# Designing a minibinder against an Nitrospirota methyltransferase: a step-by-step review

The target is a methylated-DNA–protein-cysteine methyltransferase from Nitrospirota, or one domain of it. The site poses a mixed problem. A target helix offers greasy and aromatic side chains (Met156, Tyr159, Ile160, Leu162) interrupted by charge (Arg152, Asp155, Lys164). Beside it lie a small patch at Pro19 and Val20, acidic Asp62, and a loop from Arg166 to Phe170 with exposed backbone. A binder must cover the greasy surface while satisfying the charges and polar backbone around it.

Target sequence: MKKKRLRNIDYFYEIFNSPVGILYLIFYGNKLTEIRFDKPSNMPLKSSSKNTLQRELREYFDNGLDIFSQELHFTTGTEFDRKVWLTLKEVPFGETRTYKWLAERIGNPNASRAVGQSLSRNPIPIVLPCHRIIESDGSIGGFSAGIAIKRRLLDMEYYIKLSKNRGKIFSGEEDG

The starting binder, a 74-residue minibinder, met this site with one strand (residues 51–53) and one long helix (residues 61–73), helped by Leu23.

Starting binder sequence: MLKVSEKTRKLAERIAKELSEKLGLKFEAGENDKYLYIEGRDSSGKVVVKFEFKKGMPDDWLEYLLEQVKKNMA

Modelled complex:
């Protein structure tokens, strides 16, 4: 059995300096497999390049971005986990949803606790926006890289979205 | 004891002035015991835009958020 596609030489990481800290972007070929907040130890660093993910992360942090087009590859997670993670893409920039909403959205309305566990294992935060899932009472909930980073991501998205909506507020055409 | 640095306070004031010039509203920066804020009032004096920034965050993060408001309001 040949396993050429799983050789360590096909994995590498790039760095992205973000307002929430250094992001370590782990690639297998041209597909993103993981975003970490700590340096990986078993793969080479490649020079940051002008690629899709670098451009999309810059757009996200500078102006907001609803949809990342970067191709993903999951190396972990059950079928349930991966369904949870991919469904996160449905939560728009600057909005939040509850764990209960997500459980209902994946067709398993009594699974809010299991959904929370799947979110804690999200290999690709930010691109798969688990930070946009909060508790039903409005409290922030947990995040794999710590609550402080989750709050910063939510704050950034809130202020960017609120700022961009100024025209609608000034015109008086939108009802509250 | 929740304080905003003088640098950040001046940045908020500068941004309020710039927004006033660009948008035709009267923007002012201010603060209370919990928040640094920027608010814009229409010609009737009614607040129609308000941004509140909780005190206690690191200065570089607060400055980043203030710049995002300026950038995305324009």
């Amino acid at each position: 059995m040949k396993k050429k596609r799983l050789r360590n030489i096909d994995y590498f990481y790039e760095i992205f300096n973000s307002p929430v800290g250094i992001l370590y972007l782990i690639f297998y070929g041209n597909k993103l497999t993981e975003i970490r907040f700590d340096k990986p130890s078993n793969m080479p660093l490649k020079s940051s390049s002008k690629n899709t993910l670098q451009r999309e992360l810059r757009e996200y942090f500078d102006n907001g971005l609803d949809i990342f087009s970067q191709e993903l590859h999951f190396t972990t997670g059950t079928e349930f986990d991966r369904k949870v993670w991919l469904t996160l893409k449905e939560v728009p920039f600057g909005e939040t949803r509850t764990y209960k909403w997500l459980a209902e959205r994946i067709g398993n309305p009594n699974a809010s606790r299991a959904v929370g566990q799947s979110l804690s294992r999200n290999p690709i935060p930010i691109v798969l926006p688990c930070h946009r899932i909060i508790e039903s009472d409005g409290s922030i909930g947990g995040f794999s890289a710590g609550i402080a980073i989750k709050r910063r991501l939510l704050d950034m998205e809130y202020y960017i979205k609120l700022s961009k909506n100024r025209g609608k507020i000034f015109s008086g055409e939108e009802d509250g | 004891m929740l304080k905003v640095s003088e640098k950040t306070r001046k940045l908020a004031e500068r941004i309020a002035k710039e927004l006033s010039e660009k948008l035709g509203l009267k923007f002012e920066a201010g603060e209370n015991d919990k928040y640094l804020y920027i608010e814009g009032r229409d010609s009737s004096g009614k607040v129609v835009v308000k941004f509140e920034f909780k005190k206690g965050m690191p200065d570089d993060w607060l400055e980043y958020l203030l710049e995002q408001v300026k950038k995305n309001m324009a």

Every structure and effect described here was computed, not measured: plausible, but untested. Each step was compared with the baseline, meaning the best design up to that point.

## Step 1: p.Phe53Gln

Phe53, on the binder's strand, packed against target Tyr159. The mutation put a polar amide there. It was predicted to impair binding, and the baseline stayed unchanged. The model settled on no reliable placement for Gln53, so its new contacts cannot be read. The likely reason is the loss of an aromatic, nonpolar partner for Tyr159.

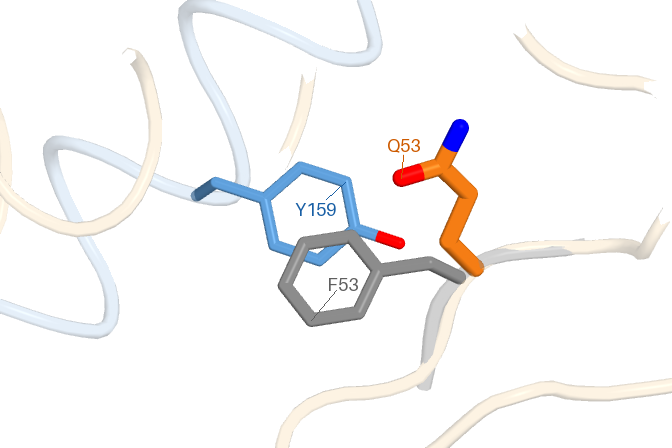
Close-up of p.Phe53Gln laid onto the earlier pose, with the old side chain gray, the new one orange and target Tyr159 blue. Throughout, dashed lines are the polar contacts of just the one model drawn; the text counts only contacts that most of the models share.

## Step 2: p.Tyr64Glu

Tyr64, on the binder's long helix, packed on target Pro19 and Met156, and its side chain hydrogen-bonded to the backbone of target Phe61. Glutamate replaced it. Predicted affinity was lower, so Tyr64 remained. No dependable position emerged for Glu64; a charged side chain probably suited the nonpolar surface of Pro19 and Met156 poorly.

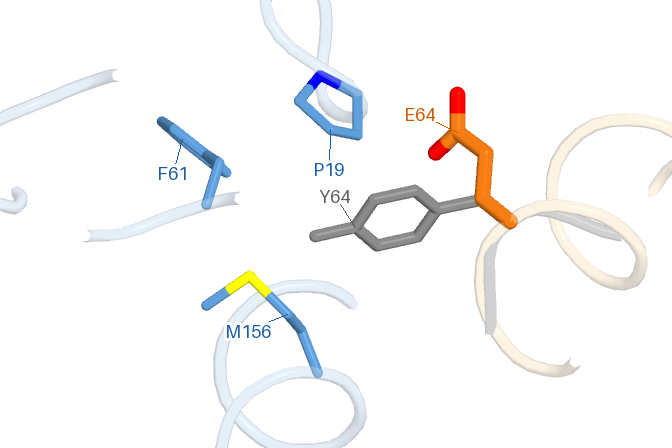
Close-up of p.Tyr64Glu laid onto the earlier pose, near target Pro19, Phe61 and Met156.

## Step 3: p.Phe53Gln + p.Tyr64Arg + p.Lys71Glu

This step combined the earlier Phe53 mutation with arginine at 64 and a charge reversal at 71. Phe53 and Tyr64 had the contacts already described, while Lys71, further along the helix, formed a salt bridge with target Asp62. The modelled interface deteriorated, and none of the three was kept. Their new contacts were unresolved, and their effects cannot be separated. Glu71 would probably have repelled Asp62.

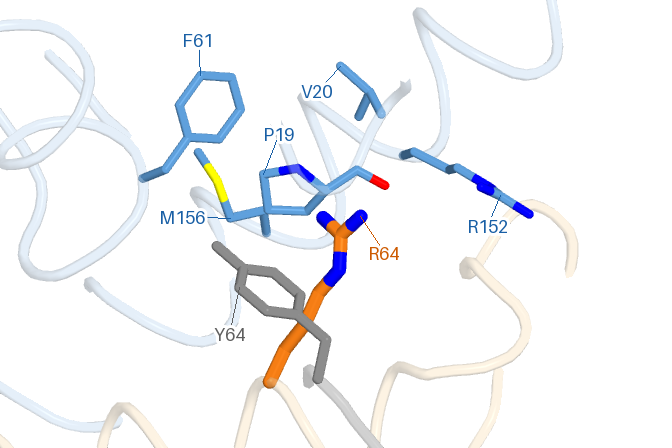
Close-up of p.Tyr64Arg laid onto the earlier pose, near target Pro19, Val20, Phe61, Arg152 and Met156.

## Step 4: p.Val49Ser + p.Glu67Leu

Val49, on the strand, only grazed target Phe170, and Glu67, on the long helix, had no lasting contact with the target. Together the mutations were predicted to improve binding greatly, and both entered the baseline. The Ser49 side chain now hydrogen-bonded to the backbone of target Arg166; Leu67 still touched nothing consistently. The new polar contact may explain part of the gain, but the pair was never split.

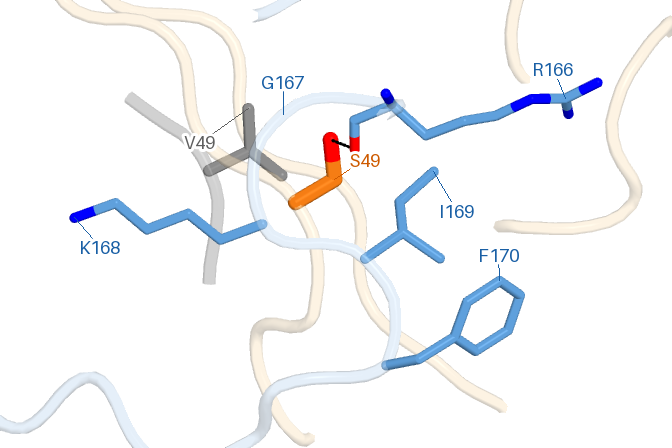
Close-up of p.Val49Ser near target Arg166, Gly167, Lys168, Ile169 and Phe170.

## Step 5: p.Gln68Phe

Gln68, on the long helix, made only glancing contact with target Phe61, Asp62, Ile160 and Ser163. Phenylalanine brought a large aromatic ring. Predicted affinity was far lower, and Gln68 stayed. The binder adopted a different pose, with Phe68 against target Gly21, Ile22 and Phe37. The ring was perhaps too bulky for the original arrangement.

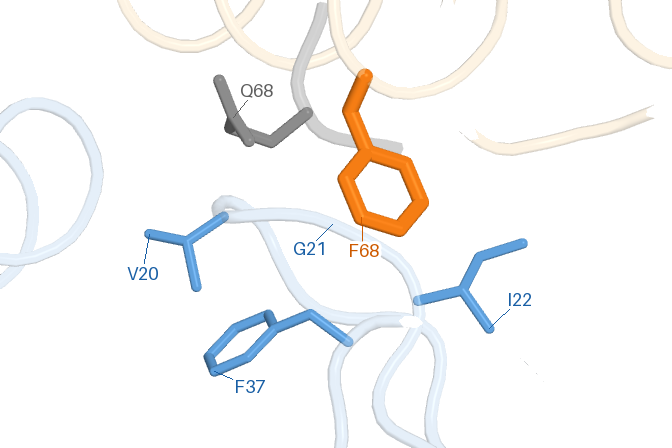
Close-up of p.Gln68Phe in its new pose, with the old binder laid over it and target Val20, Gly21, Ile22 and Phe37 shown.

## Step 6: p.Lys46Asn + p.Leu65Met

Lys46 sat in a binder loop without steady target contact; Leu65, on the long helix, packed on target Asp155 and Tyr159. The modelled interface deteriorated sharply, and neither mutation was carried forward. With no trustworthy placement for either new residue, the contacts do not explain the drop or show which mutation caused it.

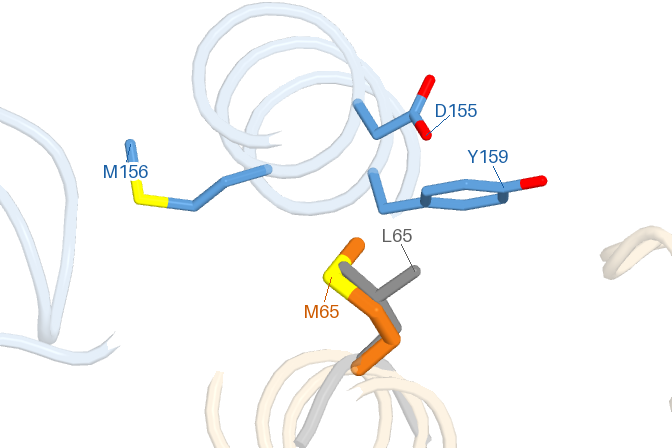
Close-up of p.Leu65Met near target Asp155, Met156 and Tyr159.

## Step 7: p.Leu23Val + p.Leu25Ile + p.Leu65Phe

Three nonpolar residues were exchanged for other nonpolar ones. Leu23, on the first helix, lightly touched target Arg166; Leu25, in the following loop, had no steady contact; Leu65 packed on Asp155 and Tyr159. The combination was predicted to impair binding severely, and the baseline kept all three leucines. The new side chains had no reliable positions. Altered size may have mattered, but no single mutation can be blamed.

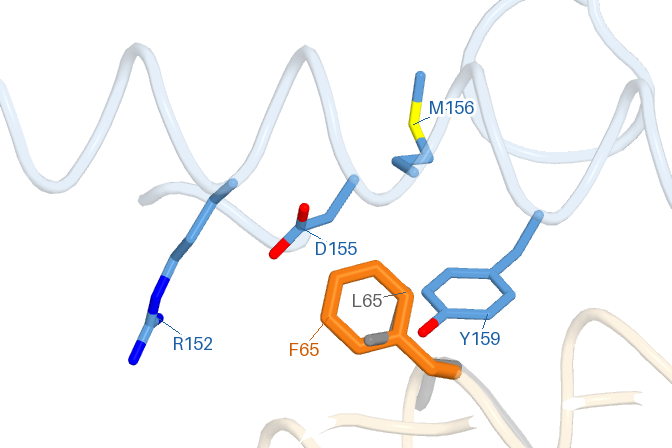
Close-up of p.Leu65Phe laid onto the earlier pose, near target Arg152, Asp155, Met156 and Tyr159.

## Step 8: p.Phe51Ile

Phe51, on the strand, packed on target Leu162, Ser163 and Gly167. Isoleucine is smaller but also nonpolar. Predicted affinity was essentially unchanged, so Phe51 stayed. Ile51 kept Leu162 and Gly167 and gained Tyr159 in place of Ser163. Elsewhere, Leu23 packed on Arg166, and the backbone of Met73 hydrogen-bonded to it. Shared nonpolar character probably explains the tolerance.

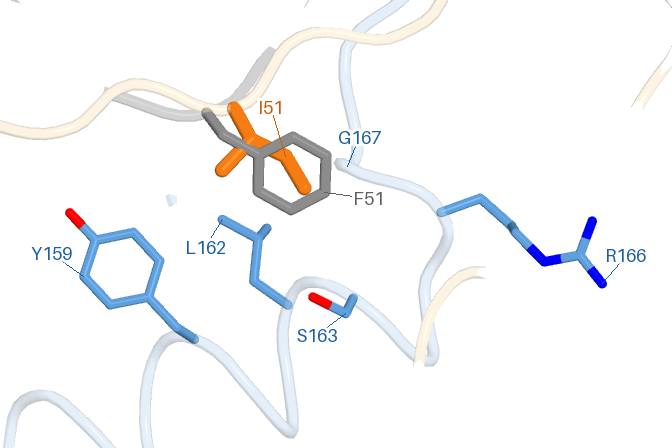
Close-up of p.Phe51Ile near target Tyr159, Leu162, Ser163, Arg166 and Gly167.

## Step 9: p.Phe53Val

Phe53 still packed on target Tyr159. Valine kept the position nonpolar but removed the ring. Binding was predicted to be much weaker, and Phe53 was retained. Val53 had no well-defined placement. Being smaller, it probably covered Tyr159 less well, suggesting that nonpolar character alone was not enough here.

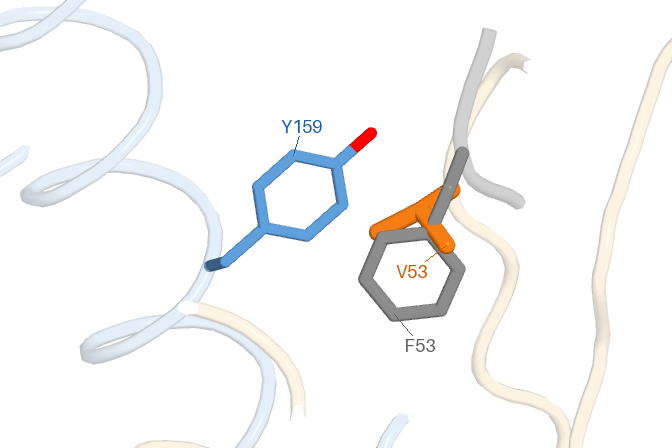
Close-up of p.Phe53Val near target Tyr159.

## Step 10: p.Gln68Ile

Gln68 still made only light contact with Phe61, Asp62, Ile160 and Ser163 of the target. This time it became a branched, nonpolar residue. The modelled interface improved greatly, and Ile68 joined the baseline. It packed on target Met156 and Ile160, while Leu65 lost its contact with Asp155. Matching a nonpolar side chain to nonpolar neighbors is the likely benefit.

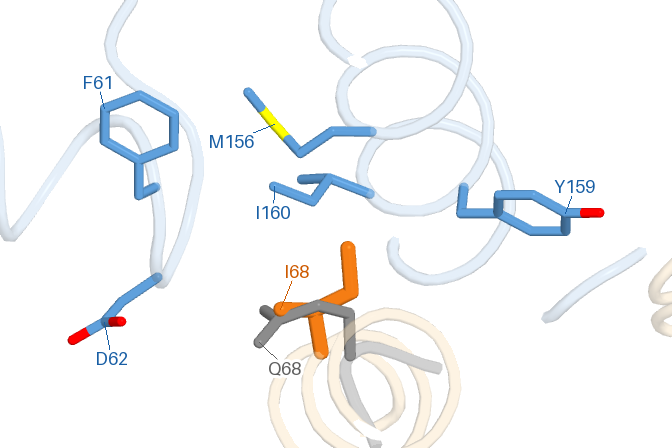
Close-up of p.Gln68Ile near target Phe61, Asp62, Met156, Tyr159 and Ile160.

## Step 11: p.Val48Thr + p.Glu52Gln + p.Pro58Ala

Val48, on the strand, brushed target Gly167 and Lys168. Glu52, also on the strand, hydrogen-bonded to Tyr159 through its backbone, and Pro58, in a loop, lightly touched Arg152. The trio was predicted to impair binding strongly, and all three mutations were dropped. No firm new contacts emerged, so the cause remains open.

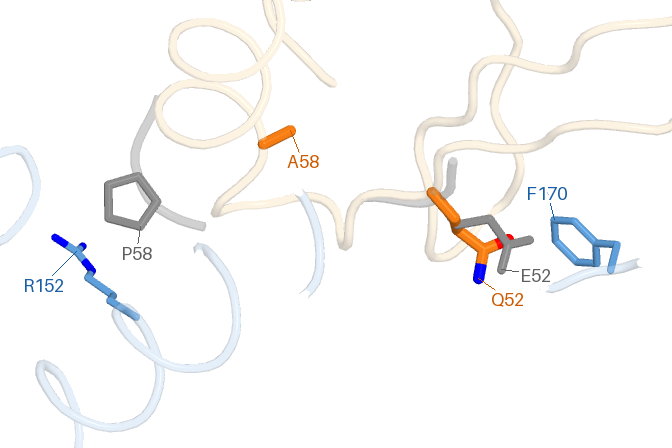
Close-up of p.Glu52Gln and p.Pro58Ala laid onto the earlier pose, with target Arg152 and Phe170 shown.

## Step 12: p.Lys50Tyr + p.Phe51Ile

Lys50, on the strand, paired backbone to backbone with target Gly167 and packed on Phe170. Phe51 packed on Leu162, Ser163 and Gly167. Changing both left predicted affinity about level, and the baseline kept Lys50 and Phe51. Tyr50 paired through its backbone with Lys168 instead, while Ile51 packed on Tyr159, Leu162 and Gly167. The exchanged contacts may roughly have balanced.

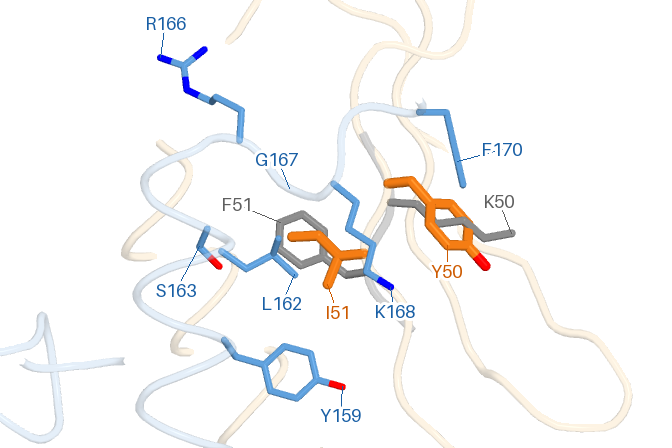
Close-up of p.Lys50Tyr and p.Phe51Ile near target Tyr159, Leu162, Ser163, Arg166, Gly167, Lys168 and Phe170.

## Step 13: p.Ser49Pro

The Ser49 side chain hydrogen-bonded to the backbone of target Arg166. Proline replaced it. Predicted affinity fell steeply, and Ser49 stayed. Pro49 packed on Arg166 and Phe170, and Leu25, Phe51 and Met73 also gained packing there, but the backbone pairing of Lys50 with Gly167 disappeared, as did Phe51's contact with Gly167. Proline's side chain cannot hydrogen-bond, so the added packing probably did not make up for lost polar contacts.

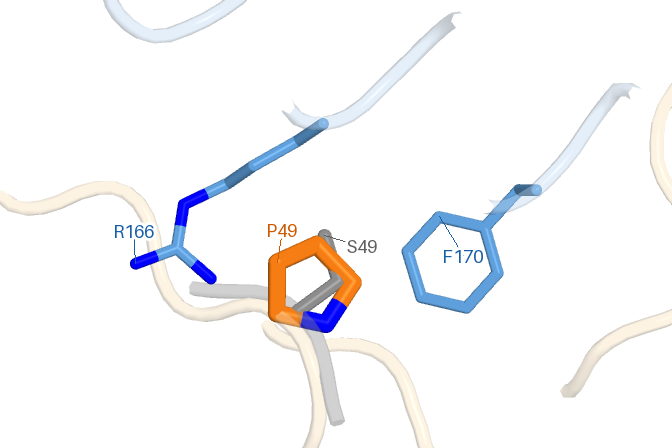
Close-up of p.Ser49Pro in its new pose, with the old binder laid over it and target Arg166 and Phe170 shown.

## Step 14: p.Leu25Asp

Leu25, in the loop after the first helix, had no steady target contact. Aspartate made it acidic. The prediction barely moved, and Leu25 stayed. Asp25 also lacked steady contact, which fits a position with little direct role in the interface.

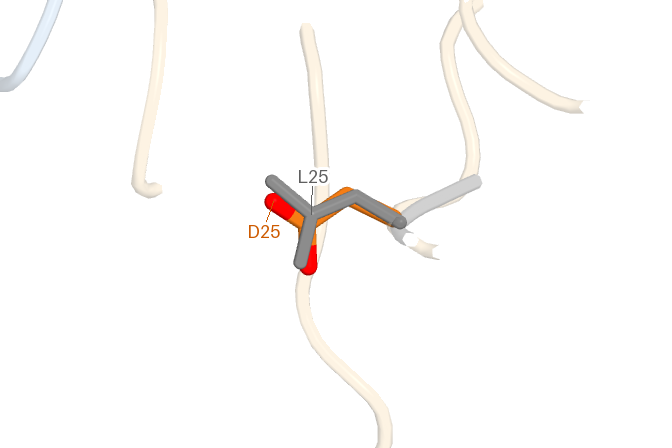
Close-up of p.Leu25Asp, with no target residue near enough to be drawn.

## Step 15: p.Thr8Met + p.Phe51Ile + p.Pro58Glu

Thr8, on the first helix, touched nothing steadily; Phe51 packed on Leu162, Ser163 and Gly167; Pro58 grazed Arg152. Together the mutations were predicted to improve binding, and all three entered the baseline. Glu58 formed a salt bridge with target Arg152, and Ile51 packed on Tyr159, Leu162 and Gly167. Met8 remained without steady contact. Val48 gained backbone pairing with Ile169, and Lys50 packed on that residue, while Lys71 lost packing on Asp62. Opposite charges make Glu58 a plausible contributor, but its share was not isolated.

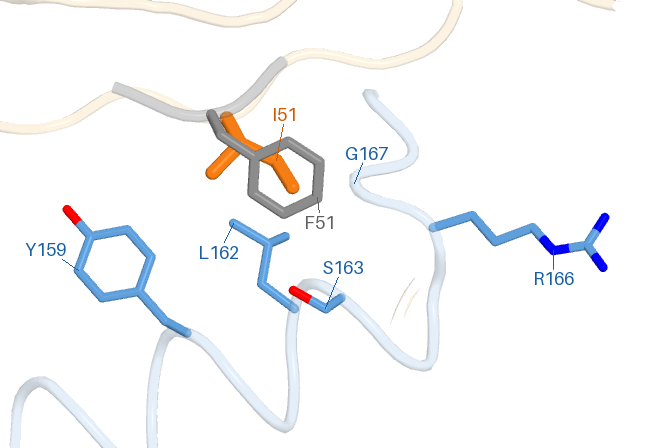
Close-up of p.Phe51Ile near target Tyr159, Leu162, Ser163, Arg166 and Gly167.

## The best design

The design from Step 15 was the overall best, with predicted affinity far higher than the starting binder's. It carried p.Thr8Met + p.Val49Ser + p.Phe51Ile + p.Pro58Glu + p.Glu67Leu + p.Gln68Ile.

Final binder sequence: MLKVSEKMRKLAERIAKELSEKLGLKFEAGENDKYLYIEGRDSSGKVVSKIEFKKGMEDDWLEYLLLIVKKNMA

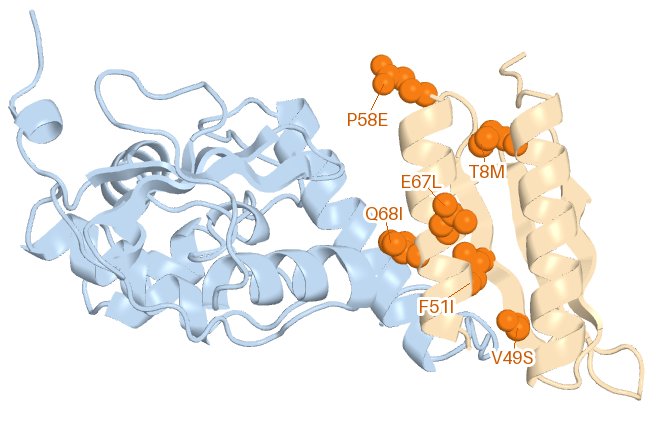
The whole final complex, with the target pale blue, the binder pale orange and the side chains that differ from the start shown as orange spheres.

## What this target wants from a binder

The predictions favored a nonpolar core with polar contacts at its edges. Position 53 called for phenylalanine against target Tyr159: glutamine and valine each did worse alone. Position 68 favored isoleucine, facing Met156 and Ile160, over glutamine or the bulkier phenylalanine. Position 51 accepted phenylalanine or isoleucine.

At position 64, tyrosine combined packing on Pro19 and Met156 with a hydrogen bond to the backbone of Phe61. Glutamate was worse there; arginine was tested only in a losing combination. Leucine at 65 is the cautious choice, since methionine and phenylalanine also appeared only in losing combinations. Trp61, packed around Pro19, Val20 and Arg152, was never varied.

At the edges, serine at 49 was favored for reaching the backbone of Arg166, though its gain came alongside Leu67; proline there was strongly disfavored. Lys71 suited Asp62, and Glu58 suited Arg152, but neither pairing was tested in isolation. The predictions advise against placing charge on the Pro19–Met156 surface, shrinking the ring at 53, or putting proline at 49. Position 25 seems free to serve other needs, having tolerated aspartate.